Side-chain replacements in a minibinder for a MoaD/ThiS family protein

The surface this binder covers is a largely helical patch, bordered by loops and the C-terminal tail, on a MoaD/ThiS family protein from the TACK group of archaea. It mixes nonpolar side chains with charges of both signs.

Target sequence (possibly one domain of the protein): MREPATTDEIYVKVKFTSYLRDLIGRSDAIMKMKDGASVNDLMEILWEKWPIIGKMDLHGEGPIIILLNGKPVGRSVKLNDGDEVELIPPATGG

Starting minibinder, 93 residues: HRRLRRLFKKAHKAVKKIVAKVRKDDELDVKAGLKFLKLLKELFKLIGASEALINKADFYEKRLAKGKEPDKILIFIMMQHEYVKTQVKRILQ

Modelled complex:
Amino acid sequence: MREPATTDEIYVKVKFTSYLRDLIGRSDAIMKMKDGASVNDLMEILWEKWPIIGKMDLHGEGPIIILLNGKPVGRSVKLNDGDEVELIPPATGG
Amino acid sequence: HRRLRRLFKKAHKAVKKIVAKVRKDDELDVKAGLKFLKLLKELFKLIGASEALINKADFYEKRLAKGKEPDKILIFIMMQHEYVKTQVKRILQ
Repeated sequence: MREPATTDEIYVKVKFTSYLRDLIGRSDAIMKMKDGASVNDLMEILWEKWPIIGKMDLHGEGPIIILLNGKPVGRSVKLNDGDEVELIPPATGG
Repeated sequence: HRRLRRLFKKAHKAVKKIVAKVRKDDELDVKAGLKFLKLLKELFKLIGASEALINKADFYEKRLAKGKEPDKILIFIMMQHEYVKTQVKRILQ
């Protein structure tokens, strides 16, 4: 981007949980997006910035659970400014 | 407990190498992955994990040696590392 977007941008906080924190090397990130962006759009941005997230998500068909403000959501859900999105990687059952 | 602690330390060291390679190059360190999977089978026997898990670790070791499914195997490795860490803590404390 050659200059800041001038209208209708939102900021979403992304939280990385469990061993995803170790693989990425941080616990969270703030992502700037266009108004109207979906969880799916966020995931694509995250895959570009941290390819390991795309690999763990098995090309979008994978096991990463998405919590939006603490509630499980599908990936077509629209995001709003100030939203918090948690990525939960698959866990082992005993 | 002495053998369990020793083997877990070695497995944890392999995972640290795996994490470092992922952070640097977004790739599974195949050599460290194979070492972890070999150690994982021994750890599973010591903690009493199911034969199905032991067989799955063996299967993925063979797959990784052939360069197959590195992303899926990375997921398995990270999942089992968390599981074994929890079981080792329970057994030793």

However plausible they seem, all structures and binding effects here are computed, not measured. Each step makes replacements in the binder and compares the result with the baseline, the best design so far, which begins as the starting sequence.

Step 1. Problem: What does R23Y + M79V do? Solution: It is predicted to diminish binding greatly, and the model finds no dependable placement. In the baseline, Arg23 in helix 1 packs on target Asp22 and hydrogen-bonds to its backbone, while Met79 in helix 4 lies against target Pro90 and Thr92. Tyrosine lacks the charge and valine the reach, so either could be responsible.

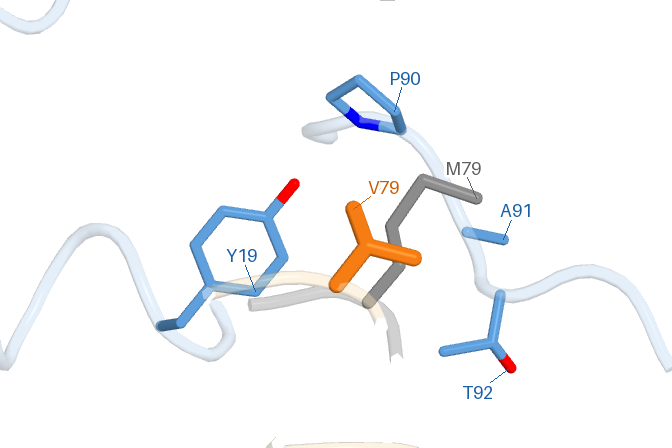
M79V near target Tyr19, Pro90 and Thr92, with the old side chain gray, the new one orange and target residues blue. Each close-up shows one of several predicted models, with close polar atoms joined by dashes; the text counts only contacts that most of the models share.

Step 2. Problem: How does R23E + Q80E fare? Solution: The pair is predicted to be deleterious. Glu23 loses the hydrogen bond to target Asp22 and only brushes target Leu23, Ile24 and Gly25. New hydrogen bonds join Glu80 to target Thr92 and, through backbone, binder Asp26 to target Lys55. These gains apparently cannot pay for putting an acid near Asp22.

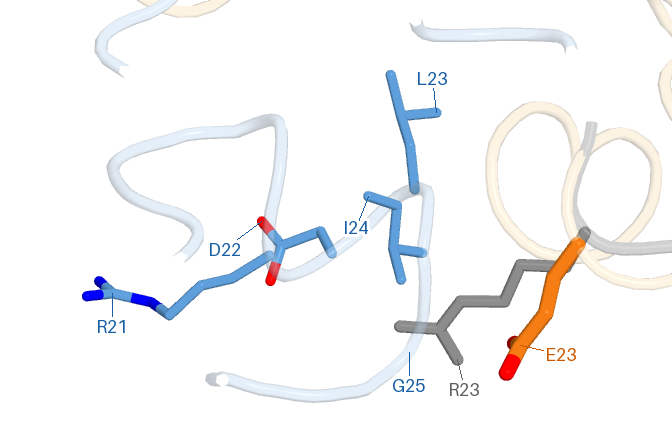
R23E beside target Asp22, Leu23, Ile24 and Gly25.

Step 3. Problem: What follows from R23M + I75M + M78Y? Solution: The variant is far less likely to bind, by the model, and its position is uncertain. In helix 4 of the baseline, Ile75 packs on target Met56 and Leu58, and Met78 on target Tyr19 and Leu23. Reshaping both may spoil a close nonpolar fit, though Arg23 is lost too.

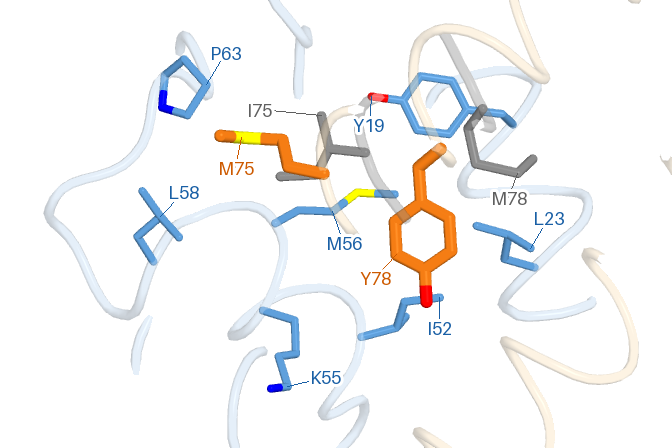
I75M + M78Y among target Tyr19, Leu23, Met56 and Leu58.

Step 4. Problem: What is the effect of V19Q + D26L + D71Q? Solution: A strongly deleterious effect is predicted, with no settled complex. Binder Val19 ordinarily rests on target Asp22, the loop residue Asp26 on target Pro51, and Asp71 forms a salt bridge with target Lys55. Removing both acids may weaken the attraction to that lysine.

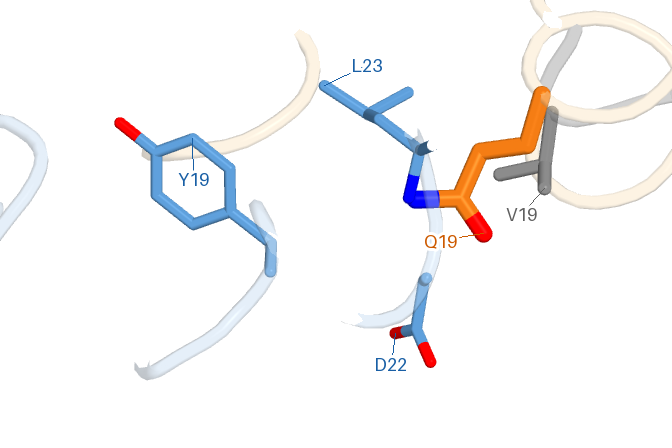
V19Q, laid onto the baseline pose, near target Tyr19, Asp22 and Leu23.

Step 5. Problem: How does D26E + M78R compare with the baseline? Solution: Predicted binding drops sharply, and the docking becomes unreliable. Glu26 keeps the charge of the aspartate that meets target Pro51. Arg78 would bring a charge to where methionine packs on target Tyr19 and Leu23, making it the likelier cause.

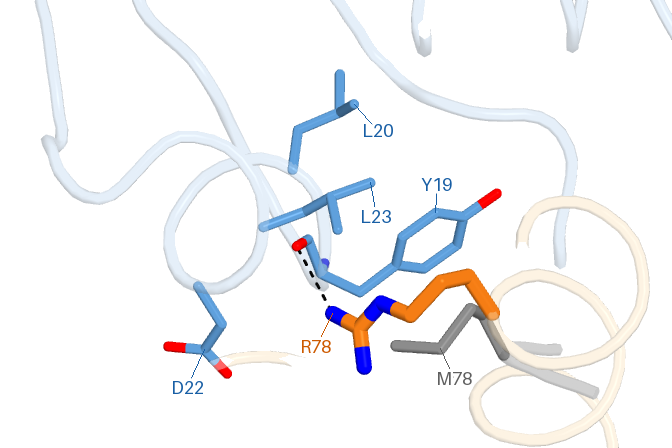
M78R near target Tyr19, Leu20, Asp22 and Leu23.

Step 6. Problem: What happens with R23E + D71S + Q80M? Solution: These are predicted to diminish binding severely, leaving no trustworthy arrangement. The variant gives up the side chains that bond to target Asp22 and Lys55, whereas Gln80 has no steady contact to lose. Disturbing both polar anchors may explain why it fares worse than step 2.

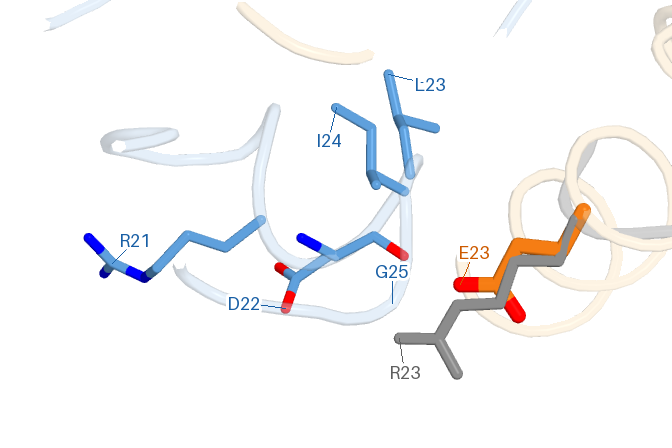
R23E, laid onto the baseline pose, near target Arg21, Asp22 and Gly25.

Step 7. Problem: What does D71K + M79Q + E82K do? Solution: The model rates it less likely to bind. Lys71 packs on target Lys55 and His59, but like charges now meet where the salt bridge was. Lys82 gives up glutamate's packing on target Tyr19 and just grazes Ser18. Gln79 packs on target Tyr19 and Thr92 and hydrogen-bonds to the Pro90 backbone.

Elsewhere, binder Asp26 and Lys56 form salt bridges with target Lys55 and Glu61, Val22 leaves target Ile52, and Ile75 trades target Leu58 for Gly60. Repulsion and lost packing seem to outweigh the new polar contacts.

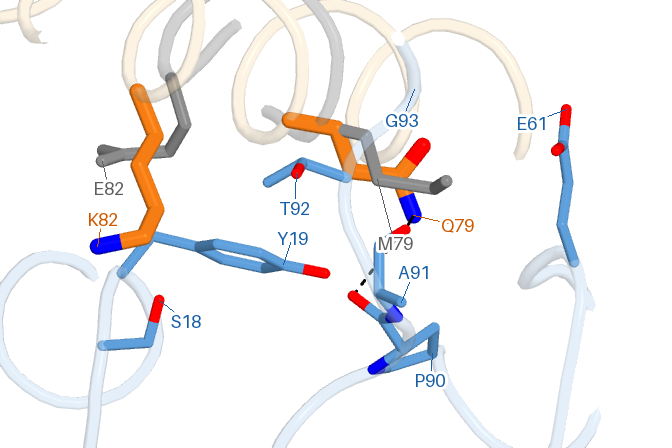
M79Q + E82K near target Ser18, Tyr19, Pro90 and Thr92.

Step 8. Problem: How does I75L + M78I fare? Solution: It is predicted to be highly deleterious, and no clear binding mode emerges. Both positions stay nonpolar, but their branching changes. The surface formed by target Tyr19, Leu23, Met56 and Leu58 therefore seems to need a particular shape as well as hydrophobicity.

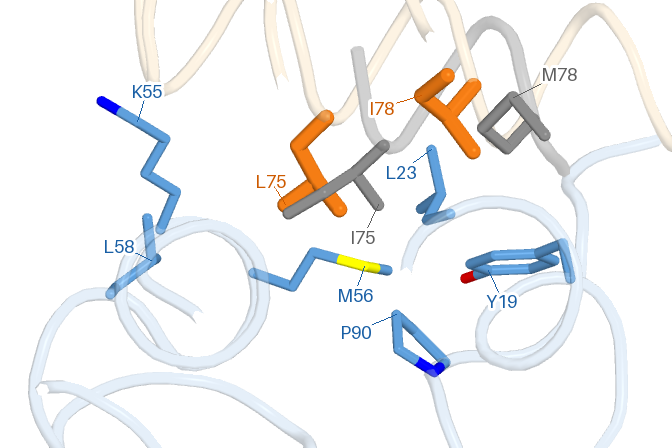
I75L + M78I against target Tyr19, Leu23, Met56 and Leu58.

Step 9. Problem: What comes of R23A + M78E + E82S? Solution: Binding is far less likely, by the model, which cannot place the binder with assurance. Alanine and serine shorten side chains that reach target Asp22 and Tyr19, and Glu78 would put a charge against target Leu23. Any of these could be costly.

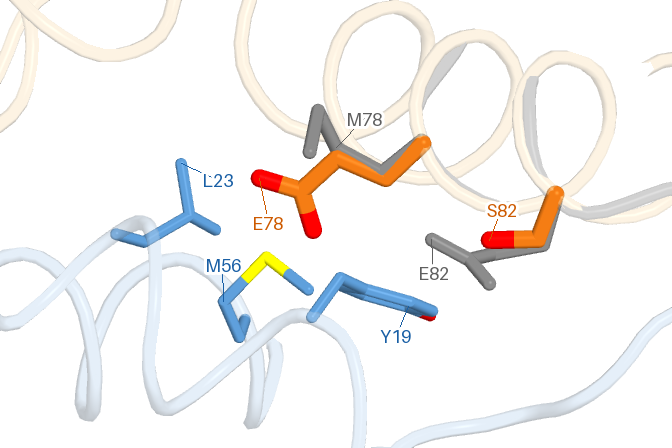
E82S + M78E, laid onto the baseline pose, near target Tyr19, Leu23 and Met56.

Step 10. Problem: What is the effect of M78F + Q87V? Solution: A large loss of binding is predicted, and the geometry is unresolved. Binder Gln87 has no steady target contact, so suspicion falls on Phe78. A rigid ring may suit target Tyr19 and Leu23 less well than flexible methionine, although Val87 could affect the binder's own helix.

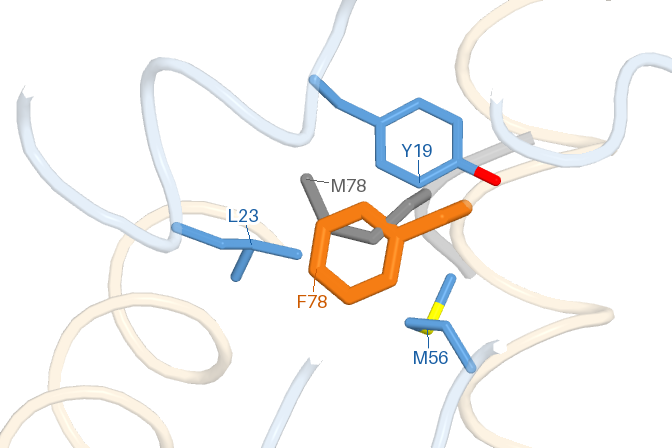
M78F near target Tyr19, Leu23 and Met56.

Step 11. Problem: How does V19S + R23K + E82A compare? Solution: The set is predicted to be very deleterious, with no convincing fit. Lys23 keeps the positive charge but lacks arginine's broad hydrogen-bonding group. Ser19 and Ala82 also offer less surface to target Asp22 and Tyr19, so lysine cannot be judged alone.

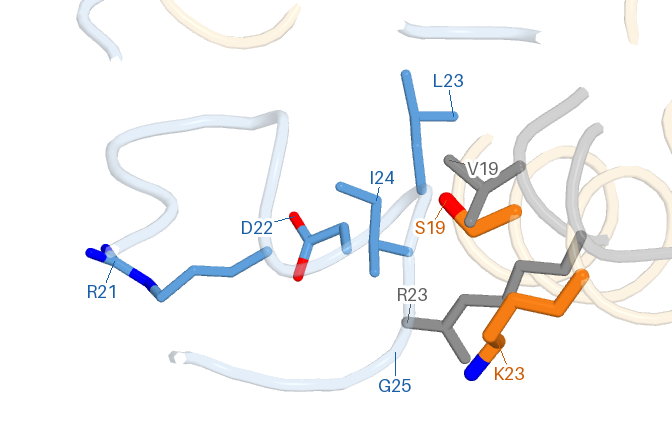
R23K + V19S near target Arg21, Asp22 and Leu23.

Step 12. Problem: What does D26G + M78F do? Solution: It is predicted to diminish binding markedly, and the binder's placement is doubtful. Glycine removes the side chain that meets target Pro51 and may loosen the loop. Phe78 has now fared badly with different partners, strengthening the case against a ring beside target Tyr19 and Leu23.

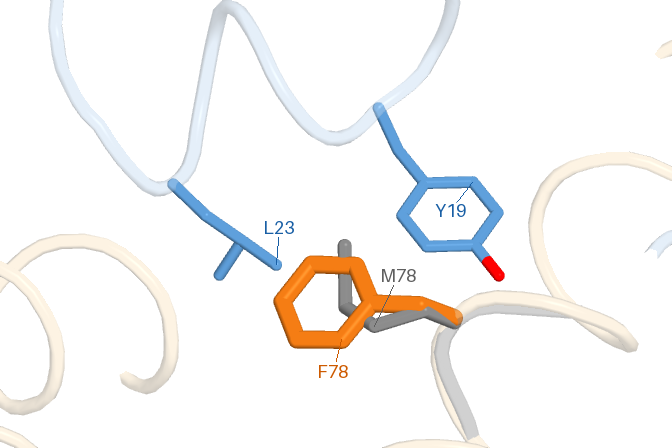
M78F beside target Tyr19 and Leu23.

Step 13. Problem: What follows from D29N + K72E + Q80E? Solution: This combination is predicted to boost binding and becomes the baseline. Unlike glutamine, Glu80 packs steadily on target Thr92 and hydrogen-bonds to it, as suits a carboxylate facing a threonine. Positions 29 and 72 have no steady target contact before or after. Glu80 is the visible explanation, though it is not tested alone, and its presence here points to R23E as the problem in step 2.

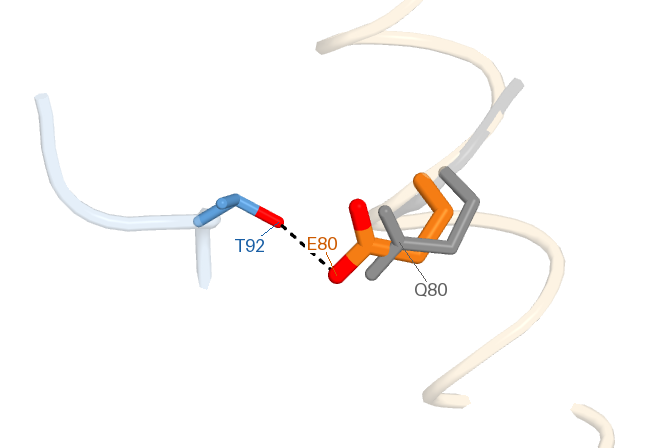
Q80E beside target Thr92.

Step 14. Problem: How does E72W + E80S fare? Solution: Relative to the new baseline, it is predicted to be deleterious. Trp72 gains packing on target Leu58, but Ser80, probably too short, loses both the hydrogen bond and the packing at target Thr92. This supports a role for Glu80, although losing the charge at 72 may also matter.

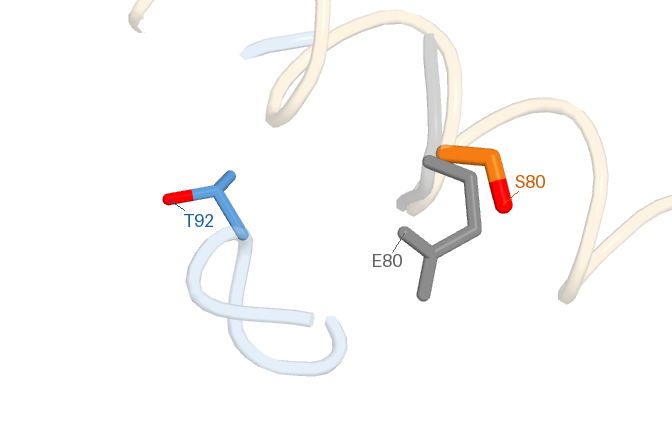
E80S near target Thr92.

Step 15. Problem: What happens with V22L + L74F? Solution: The variant is much less likely to bind, by the model, and has no well-defined position. In the baseline, Val22 in helix 1 packs on target Leu23 and Ile52, and Leu74 in helix 4 lightly touches Ile52. Enlarging both may overfill that space.

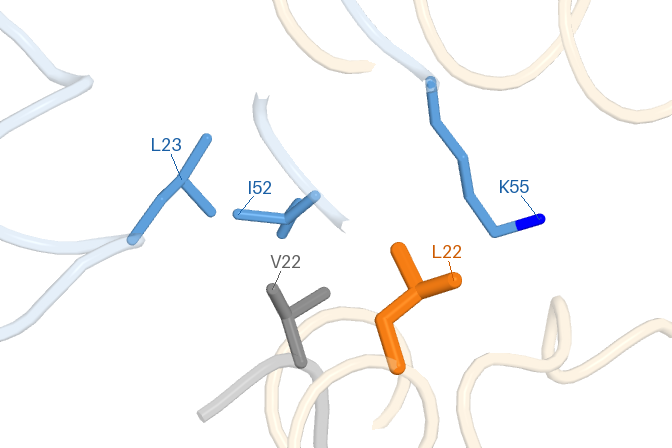
V22L near target Leu23, Ile52 and Lys55.

Step 16. Problem: What is the effect of V19Y + E82W? Solution: Predicted binding falls steeply, and no credible complex forms. Baseline Val19 packs on target Asp22, while Glu82 packs on target Tyr19 and lies close to the like charge of Asp22. Tryptophan would remove that repulsion, but the added rings may be too bulky.

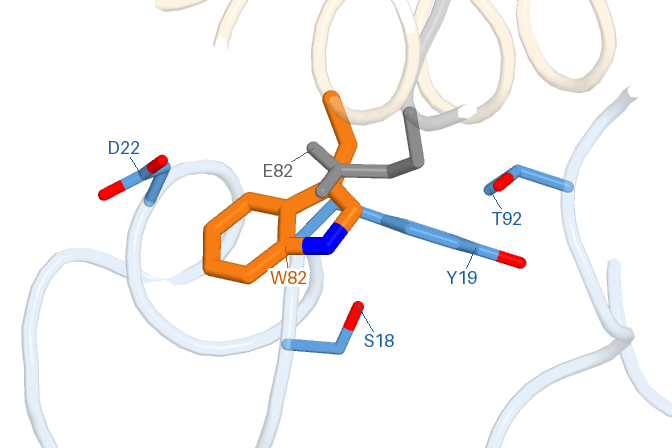
E82W near target Ser18, Tyr19, Asp22 and Thr92.

Step 17. Problem: What does D71W + L74I + M78F do? Solution: It is predicted to be strongly deleterious. Trp71 packs on target Ile52 and Lys55 but cannot form the salt bridge, and binder Val22 loses its contact with Ile52. Ile74 still only skims Ile52. Phe78 keeps contact with target Tyr19 and Leu23, so the ring can be accommodated, and the contacts only partly explain so large a loss.

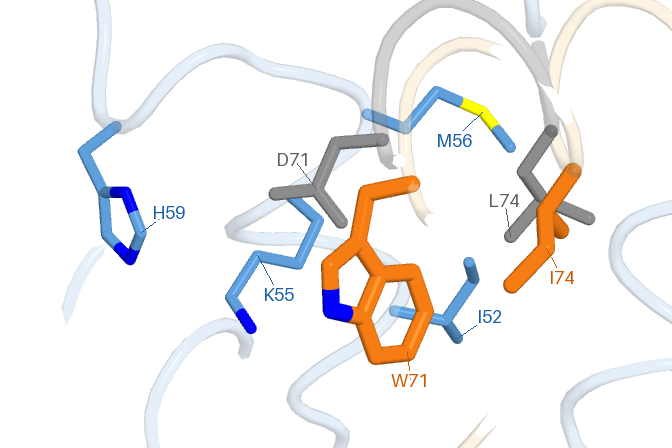
D71W + L74I near target Ile52, Lys55, Met56 and His59.

Step 18. Problem: How does D71N + Y83V compare? Solution: The pair is predicted to be about neutral, and the baseline stays. Asn71 packs on target Lys55 and His59 without a salt bridge, while binder Glu27 forms one with Lys55, perhaps compensating. Val83 only brushes target Thr92 and Gly93, whereas tyrosine packs on Thr92. Neither original side chain appears indispensable.

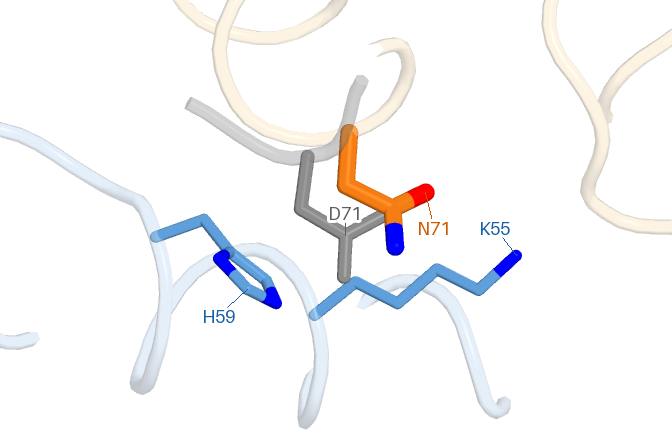
D71N beside target Lys55 and His59.

Step 19. Problem: What comes of E27K + F59K? Solution: It is predicted to be beneficial and becomes the baseline. Neither position 27, in a loop, nor position 59, in helix 3, has a steady target contact before or after. Binder Met79 gains packing on target Glu61 and loses it on Thr92. The contacts do not explain the gain, which may be an indirect effect of charge or folding.

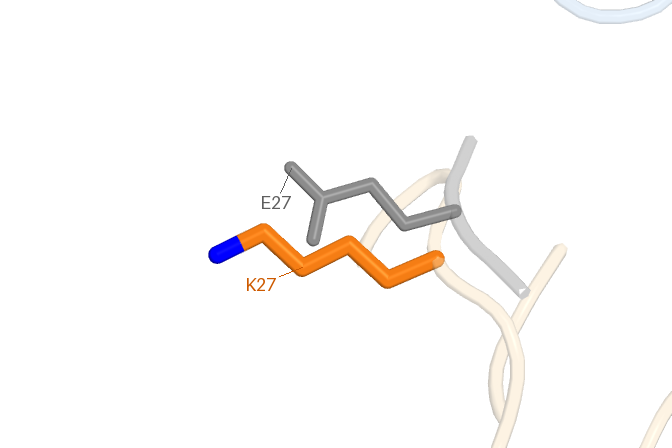
E27K, with no target residue close enough to be drawn.

The best design comes from step 19 and carries E27K + D29N + F59K + K72E + Q80E. It is predicted to bind far better than the start, with a confidently modelled interface.

Final sequence: HRRLRRLFKKAHKAVKKIVAKVRKDDKLNVKAGLKFLKLLKELFKLIGASEALINKADKYEKRLAKGKEPDEILIFIMMEHEYVKTQVKRILQ

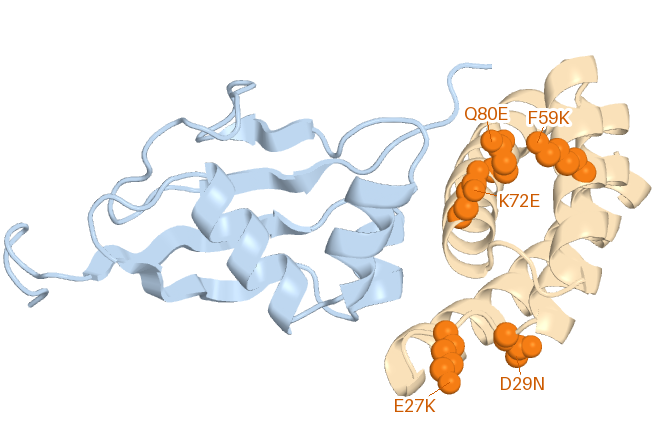
The final complex, with the target pale blue, the binder pale orange and side chains that differ from the start as orange spheres.

For this target, the predictions favor a closely fitted aliphatic center: binder Met78 on target Tyr19 and Leu23, Val22 on Leu23, Leu74 on Ile52, and Ile75 on Met56 and His59. Binder Met79 adds a long, flexible side chain across target Tyr19, Glu61, Pro90 and Ala91.

Around that center, they favor compact Val19 and hydrogen-bonding Arg23 at target Asp22, Asp26 at target Pro51 and Lys55, and Glu82 on target Tyr19. Target Lys55 seems to want an acidic partner, here Asp71, and target Glu61 pairs with binder Lys56. At target Thr92, they favor a long hydrogen-bond acceptor, Glu80, with binder Leu53 and Tyr83 packing alongside.

The predictions disfavor rings, charges or altered branching at binder position 78, extra bulk at 19, 22 and 74, an acid at 23, and a positive charge at 71. Because every replacement comes with others, these preferences are inferences. They favor keeping the center intact and exploring its rim and the positions outside the interface.